Target, a predicted membrane protein from Suttonella ornithocola (possibly one domain of it): MKKMIGFNIALFALGGCAMQHGGTASANQVSEWGLYTYGHEVRVFQPCGSETEWWAEADKEGVSEALEKASMAKAEQVGKPYQAVLAKIRHTLPEKATDGFAESYDAAVTITAVELIEPNGVCRES

Starting nanobody, numbered sequentially along the chain: QVQLVESGGGLVQAGGSLRLSCAASGSDDDFYRMGWYRQAPGKQRELVAAIISSGRINYADSVKGRFTLSRDNAKNTVYLQMNSLKPEDTAVYYCNVISGGDYWGQGTQVTVSS

The two are predicted to dock like this:
């Protein structure tokens, strides 16, 4: 909240305010398509065209809720857990995780926005 | 509903080798992730090695080049070959499987004496 990048005019009223803001833009974040899987002890994003798999969590409540629900709904529909959905997300640069199940993956990222969800889509070859 | 049977732990001198096994039984639907974690007294549990859904194997930096994870798909068994063991590898080693739920073995003690 305290880092404002871009030229949104925030009113710094003592005791009031706008909370807007775009986060740090393209310098430290990437928007890309990938396959997202959510389930018990699983929250994983694989960018399209990549062999890497990242542990992926939102840092603010609600940001990834629709994405999580889409993966779980697909799992319920097909009758098997851990079903990937195609999504375009914005995320931080990948960094090595130091604890938890995230250590099992190539890196961890923070999901900062979910831009599009296509539950039955596939990554395109290109 | 997945049951895990671990074996292969024990006491070994520094520089020695051990091979851990973890046989999984029960549901054989999509094992999303299988691997080994370890916990030394007073420390947090940490990754040793895991096979993730793509089939890639990821290792903790502290064990790369010394430990090898492999899987026998016909037996639903993962193996951890531990070579060039160090006293710092002393821990309880836990098999972990993610398959619709989170399943852990009971742990096997590995003790590396100097």
């Amino acid at each position: 909240m305290k880092k404002m990048i871009g030229f949104n005019i925030a009113l710094f009223a003592l005791g009031g305010c706008a909370m807007q803001h775009g986060g740090t833009a393209s310098a430290n974040q990437v928007s890309e398509w990938g396959l997202y899987t959510y389930g018990h002890e699983v929250r994983v994003f694989q960018p399209c065209g990549s062999e890497t798999e990242w542990w992926a969590e939102a840092d603010k409540e609600g940001v990834s809720e629709a994405l999580e629900k889409a993966s779980m709904a697909k799992a319920e529909q097909v009758g098997k857990p851990y079903q990937a959905v195609l999504a375009k997300i914005r995320h931080t640069l990948p960094e090595k995780a130091t604890d938890g199940f995230a250590e099992s993956y190539d890196a961890a990222v923070t999901i900062t926005a979910v831009e599009l969800i296509e539950p039955n889509g596939v990554c395109r070859e290109s | 509903q997945v049951q895990l049977v671990e074996s292969g732990g024990g006491l070994v001198q520094a520089g020695g080798s051990l091979r851990l096994s973890c046989a999984a039984s029960g549901s054989d639907d999509d094992f999303y992730r299988m691997g080994w974690y370890r916990q030394a007294p007073g420390k947090q549990r940490e990754l040793v090695a895991a096979i993730i859904s793509s089939g890639r194997i990821n290792y903790a930096d502290s064990v790369k080049g010394r430990f090898t994870l492999s899987r026998d798909n016909a037996k639903n068994t993962v193996y951890l070959q531990m070579n060039s063991l160090k006293p710092e590898d002393t821990a309880v080693y836990y098999c972990n499987v993610i398959s619709g739920g989170d399943y852990w073995g009971q742990g096997t003690q590995v003790t590396v004496s100097s």

All structures and binding changes here are computational predictions, not experimental observations.

## Variant 1: Y32K

Problem: In the binder's CDR1, Y32 rests against target T37, V42 and Y82. What does Y32K do?

Solution: The edit is predicted to improve binding and becomes the baseline. K32 keeps only the Y82 contact, while binder I98 now reaches target V42 and backbone hydrogen bonds elsewhere rearrange. A positive charge may suit this acidic target, though K32 forms no salt bridge.

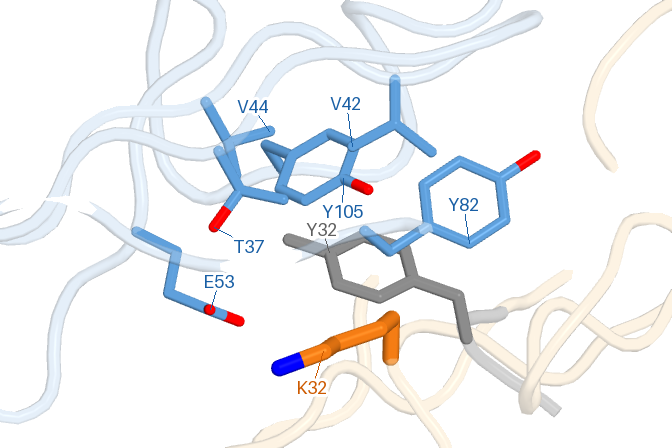
Y32K, with the old side chain gray, the new one orange and target residues, including T37, V42 and Y82, blue. Dashes in these pictures mark polar contacts in a single prediction; some don't hold up in repeat predictions, and the text doesn't count them.

## Variant 2: S53E

Problem: Binder S53, in CDR2, hydrogen-bonds through side chain and backbone to the target's E53. How does S53E fare?

Solution: Predicted binding is greatly reduced. The backbone bond survives, but two carboxylates now sit close together and probably repel. Binder I98 also loses target V42, and binder W104 loses a hydrogen bond to target E41.

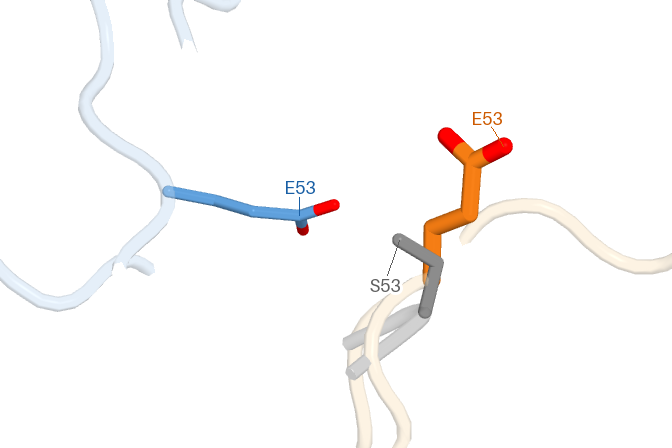
S53E beside target E53.

## Variant 3: S53R

Problem: What if S53R replaces the same serine, the hydrogen-bond partner of target E53?

Solution: This edit is predicted to be beneficial and joins Y32K in the baseline. R53 lies along target E53, forms a salt bridge with it and hydrogen-bonds to target Q46. Together with S53E, this suggests that the site rewards complementary charge.

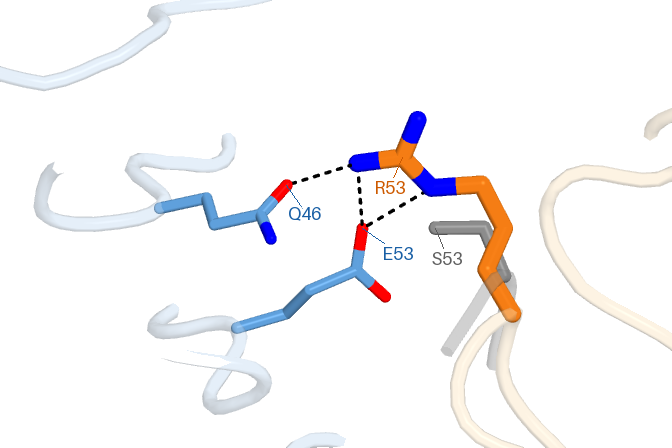
S53R with target Q46 and E53.

## Variant 4: G100F

Problem: G100, in the binder's CDR3, only grazes target P81. Does G100F change anything?

Solution: The edit is predicted to be neutral, and the baseline stands. F100 also just brushes P81, so the ring apparently finds little surface to bury.

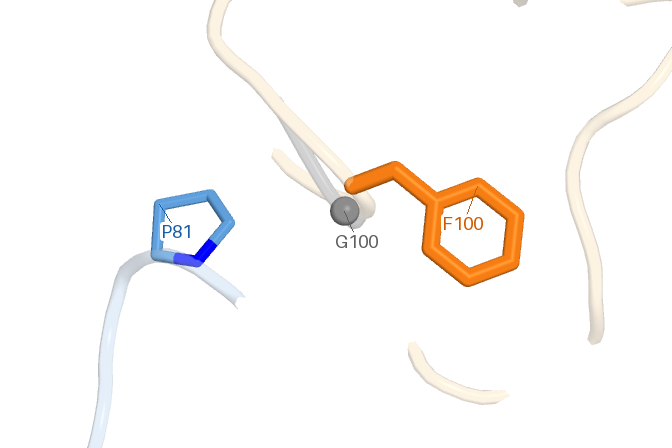
G100F near target P81.

## Variant 5: D102E

Problem: Binder D102, in CDR3, contacts target H40 and sits near the like-charged E41. What follows from D102E?

Solution: It is predicted to impair binding severely and is discarded. E102 keeps H40 and now also touches E41. The extra methylene may press the two negative charges together.

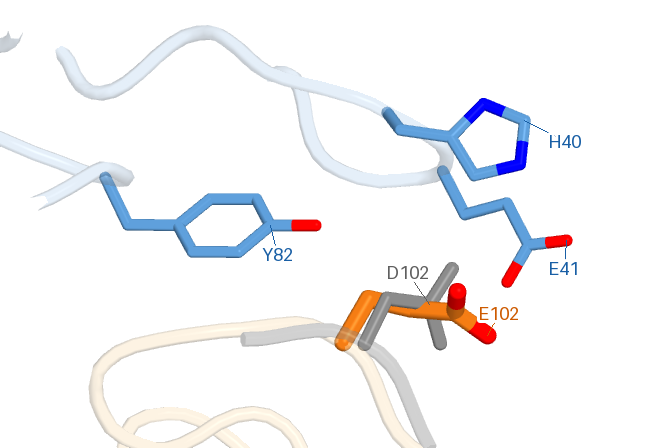
D102E with target H40, E41 and Y82.

## Variant 6: G100S

Problem: How does G100S affect the binder glycine that skims target P81?

Solution: Predicted binding is essentially unchanged, so glycine stays. Serine makes the same marginal contact. With small and large replacements both tolerated, this position seems peripheral.

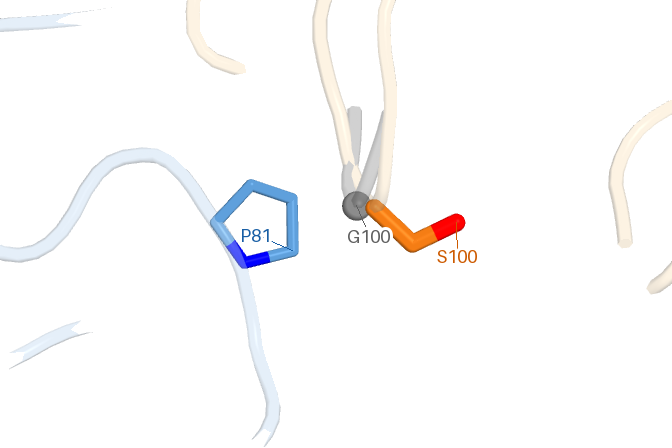
G100S near target P81.

## Variant 7: D102K

Problem: D102K reverses the binder's charge beside target H40 and E41. What is the effect?

Solution: The edit is predicted to be strongly deleterious, and the complex cannot be modelled reliably. Lysine might have paired with E41, but both longer side chains fare badly regardless of charge, suggesting that aspartate's size or geometry matters.

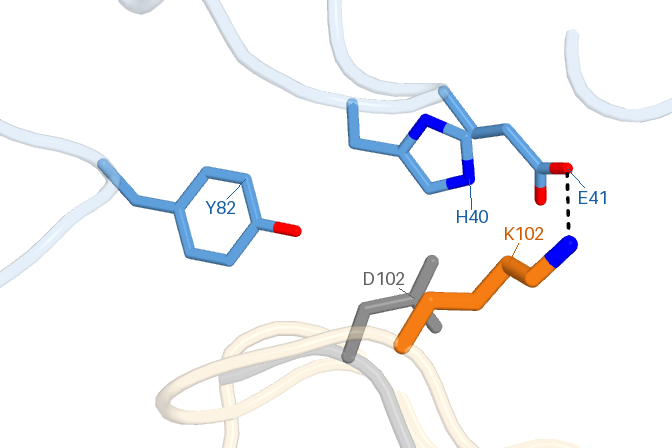
D102K with target H40, E41 and Y82.

## Variant 8: R33K

Problem: Binder R33, in CDR1, touches target F101 and Y105 and hydrogen-bonds to Y105 and the E41 backbone. What does R33K do?

Solution: Predicted binding is reduced, so arginine stays. K33 touches target Y105 and hydrogen-bonds to target S104, but loses F101 and both original hydrogen bonds. Charge alone seems insufficient: arginine's flat guanidinium can lie against rings while donating several bonds.

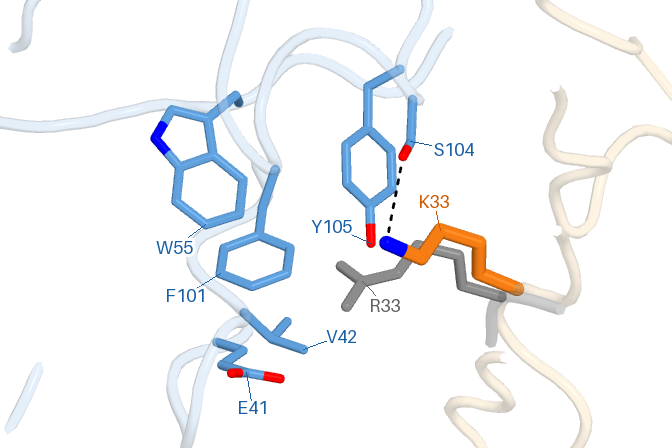
R33K among target residues including E41, F101, S104 and Y105.

## Variant 9: A50N

Problem: Binder A50, in CDR2, sits against target S104. How does A50N fare?

Solution: It is predicted to impair binding greatly, leaving no dependable binding mode to inspect. Asparagine may be too large for the space against this target helix.

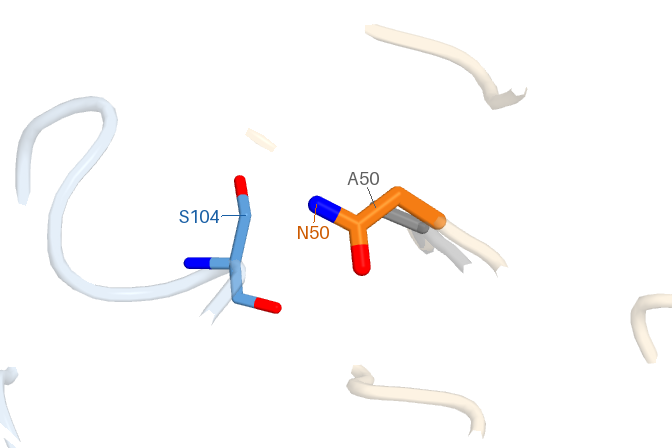
A50N, overlaid on the baseline pose, with target S104.

## Variant 10: D102Y

Problem: What happens when D102Y puts an uncharged ring at the binder position next to target H40 and E41?

Solution: Predicted binding is sharply reduced. Y102 touches target H40, E41 and Y82, but binder W104 loses its hydrogen bond to E41. All three replacements are larger than aspartate, so crowding is a plausible common cause.

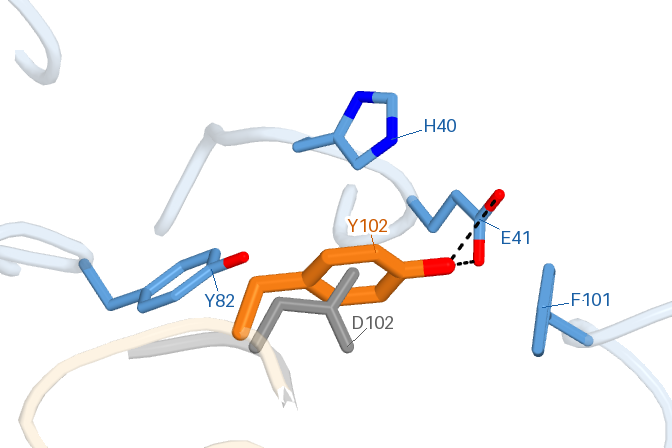
D102Y with target H40, E41, Y82 and F101.

## Variant 11: R33Y

Problem: Binder R33 links the target's E41 backbone with F101 and Y105. What is the result of R33Y?

Solution: The edit is predicted to be highly deleterious, and the binder's placement becomes uncertain. Tyrosine lacks the charge that lysine retained and, like lysine, probably cannot reproduce arginine's hydrogen bonds.

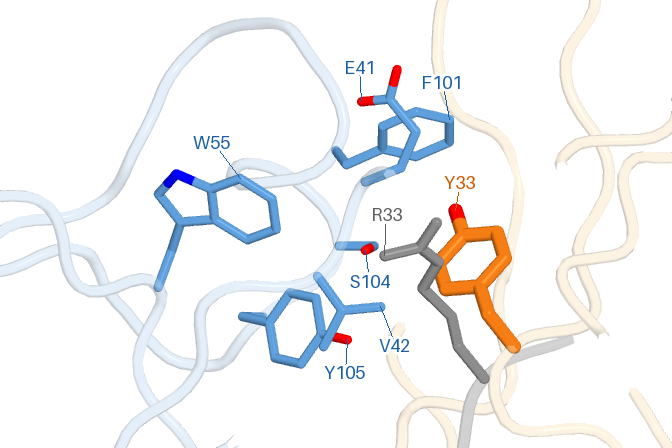
R33Y among target residues including E41, F101 and Y105.

## Variant 12: D29Y

Problem: D29, in the binder's CDR1, has no persistent target contact. Does D29Y matter?

Solution: Predicted binding is greatly reduced, with no trustworthy model of the complex. The contacts do not explain this, though aspartate might help shape the loop.

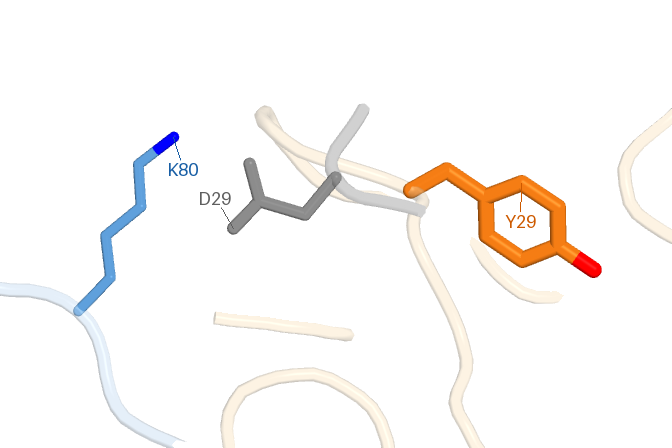
D29Y with target K80.

## Variant 13: K32M

Problem: Binder K32 leans on target Y82. How does K32M, of similar length but uncharged, compare?

Solution: It is predicted to impair binding severely. M32 touches target T37 and Y82, but three binder contacts disappear: R53 with Q46, I98 with V42, and W104's hydrogen bond with E41. Both tyrosine and methionine reach T37 yet trail lysine, suggesting that charge matters more than extra packing here.

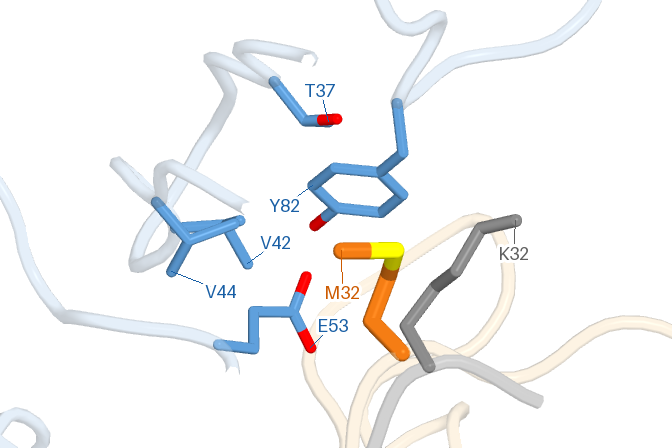
K32M with target residues including T37, V42 and Y82.

## Variant 14: G101I

Problem: Binder G101, in CDR3, lightly brushes target P81 and Y82. What does G101I do?

Solution: The edit is predicted to be strongly deleterious. I101 only skims Y82, and binder L47 loses contact with target S104. A branched side chain may distort a turn that needs glycine's flexibility.

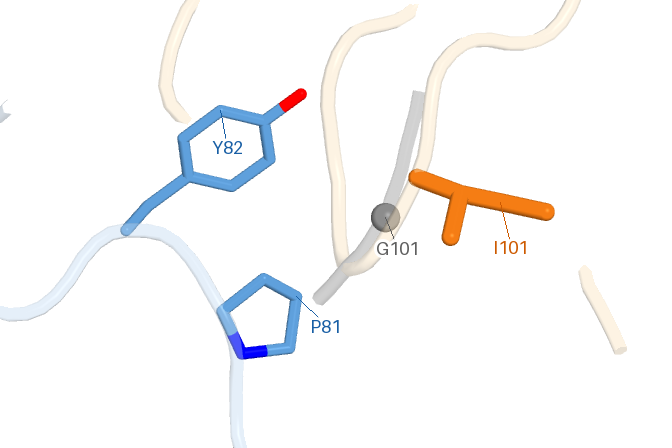
G101I with target P81 and Y82.

## Variant 15: I52F

Problem: Binder I52, in CDR2, nestles against target Y105. What follows from I52F?

Solution: Predicted binding is much reduced, and no convincing arrangement of the two chains emerges. Although aromatic rings can stack, this space may fit only a more compact side chain.

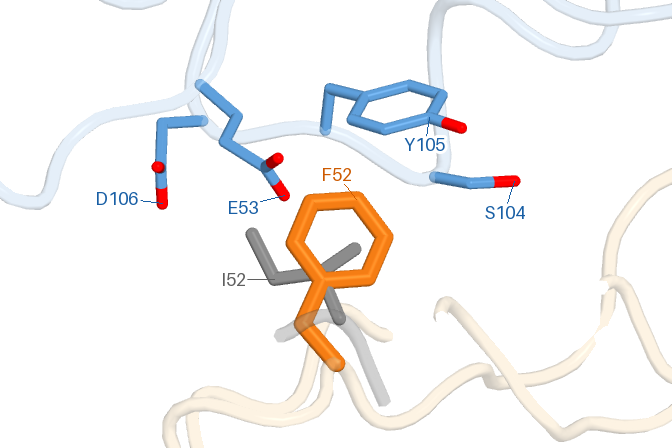
I52F, overlaid on the baseline pose, with target E53, S104, Y105 and D106.

## Variant 16: N58R

Problem: Binder N58, in CDR2, touches target S104 and hydrogen-bonds to its backbone. How does N58R fare?

Solution: It is predicted to impair binding greatly, and the docking becomes unreliable. Despite the acidic target residues nearby, arginine is probably too long to replace the amide's close-range bond.

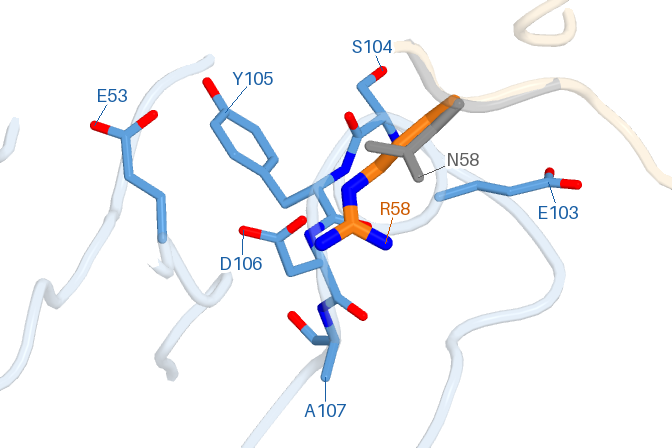
N58R, overlaid on the baseline pose, with target residues including E103, S104 and D106.

## Variant 17: I52Y

Problem: What does I52Y, bringing a ring and a hydroxyl, do at the binder's contact with target Y105?

Solution: This edit is predicted to be highly deleterious, again without a well-defined complex. The matching result for phenylalanine points to ring size or shape as the likely obstacle.

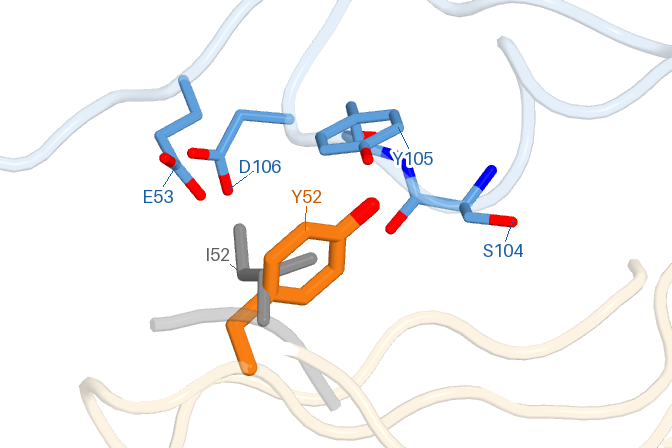
I52Y, overlaid on the baseline pose, with target E53, S104, Y105 and D106.

## Variant 18: D29F

Problem: Binder D29 makes no lasting contact with the target. What is the effect of D29F?

Solution: Predicted binding is sharply reduced, and the binder cannot be placed with confidence. As with tyrosine, the contacts give no explanation. Losing the aspartate or gaining a ring may disturb CDR1.

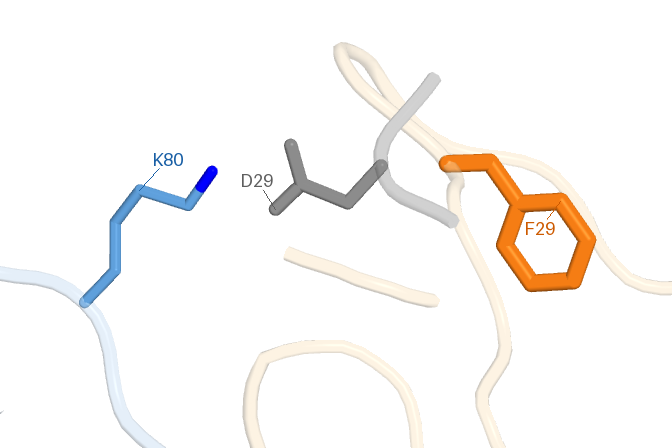
D29F, overlaid on the baseline pose, with target K80.

## What the target wants

The best design carries Y32K/S53R and is predicted to bind far better than the starting nanobody, with a confidently modelled interface.

Final sequence: QVQLVESGGGLVQAGGSLRLSCAASGSDDDFKRMGWYRQAPGKQRELVAAIIRSGRINYADSVKGRFTLSRDNAKNTVYLQMNSLKPEDTAVYYCNVISGGDYWGQGTQVTVSS

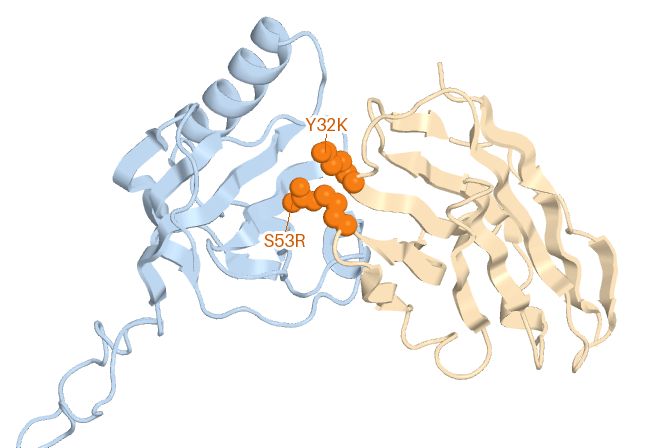
The final complex, with the target pale blue, the binder pale orange and the changed side chains as orange spheres.

The predictions favor positive charge at particular binder positions: lysine at 32 beside target Y82, arginine at 53 pairing with target E53 and Q46, and arginine at 33 linking the target's E41 backbone to F101 and Y105. Binder R45 and R56, neither of them varied, add salt bridges to target E41 and D106.

Around target S104 and Y105, the predictions favor compact binder residues: alanine at 50, isoleucine at 52 and asparagine at 58. Binder Y37, L47 and W104 also cover the target helix spanning F101 to S104, while binder I98 meets target V42 and Y82, though these positions were not tested.

In the binder, the predictions argue against an acid at 53, uncharged residues at 32 or 33, rings at 29 or 52, and larger side chains at 50, 58, 101 or 102. Position 100 tolerates both replacements tried. D29 and D102 appear worth keeping, even though one has no steady contact and the other sits beside a like charge.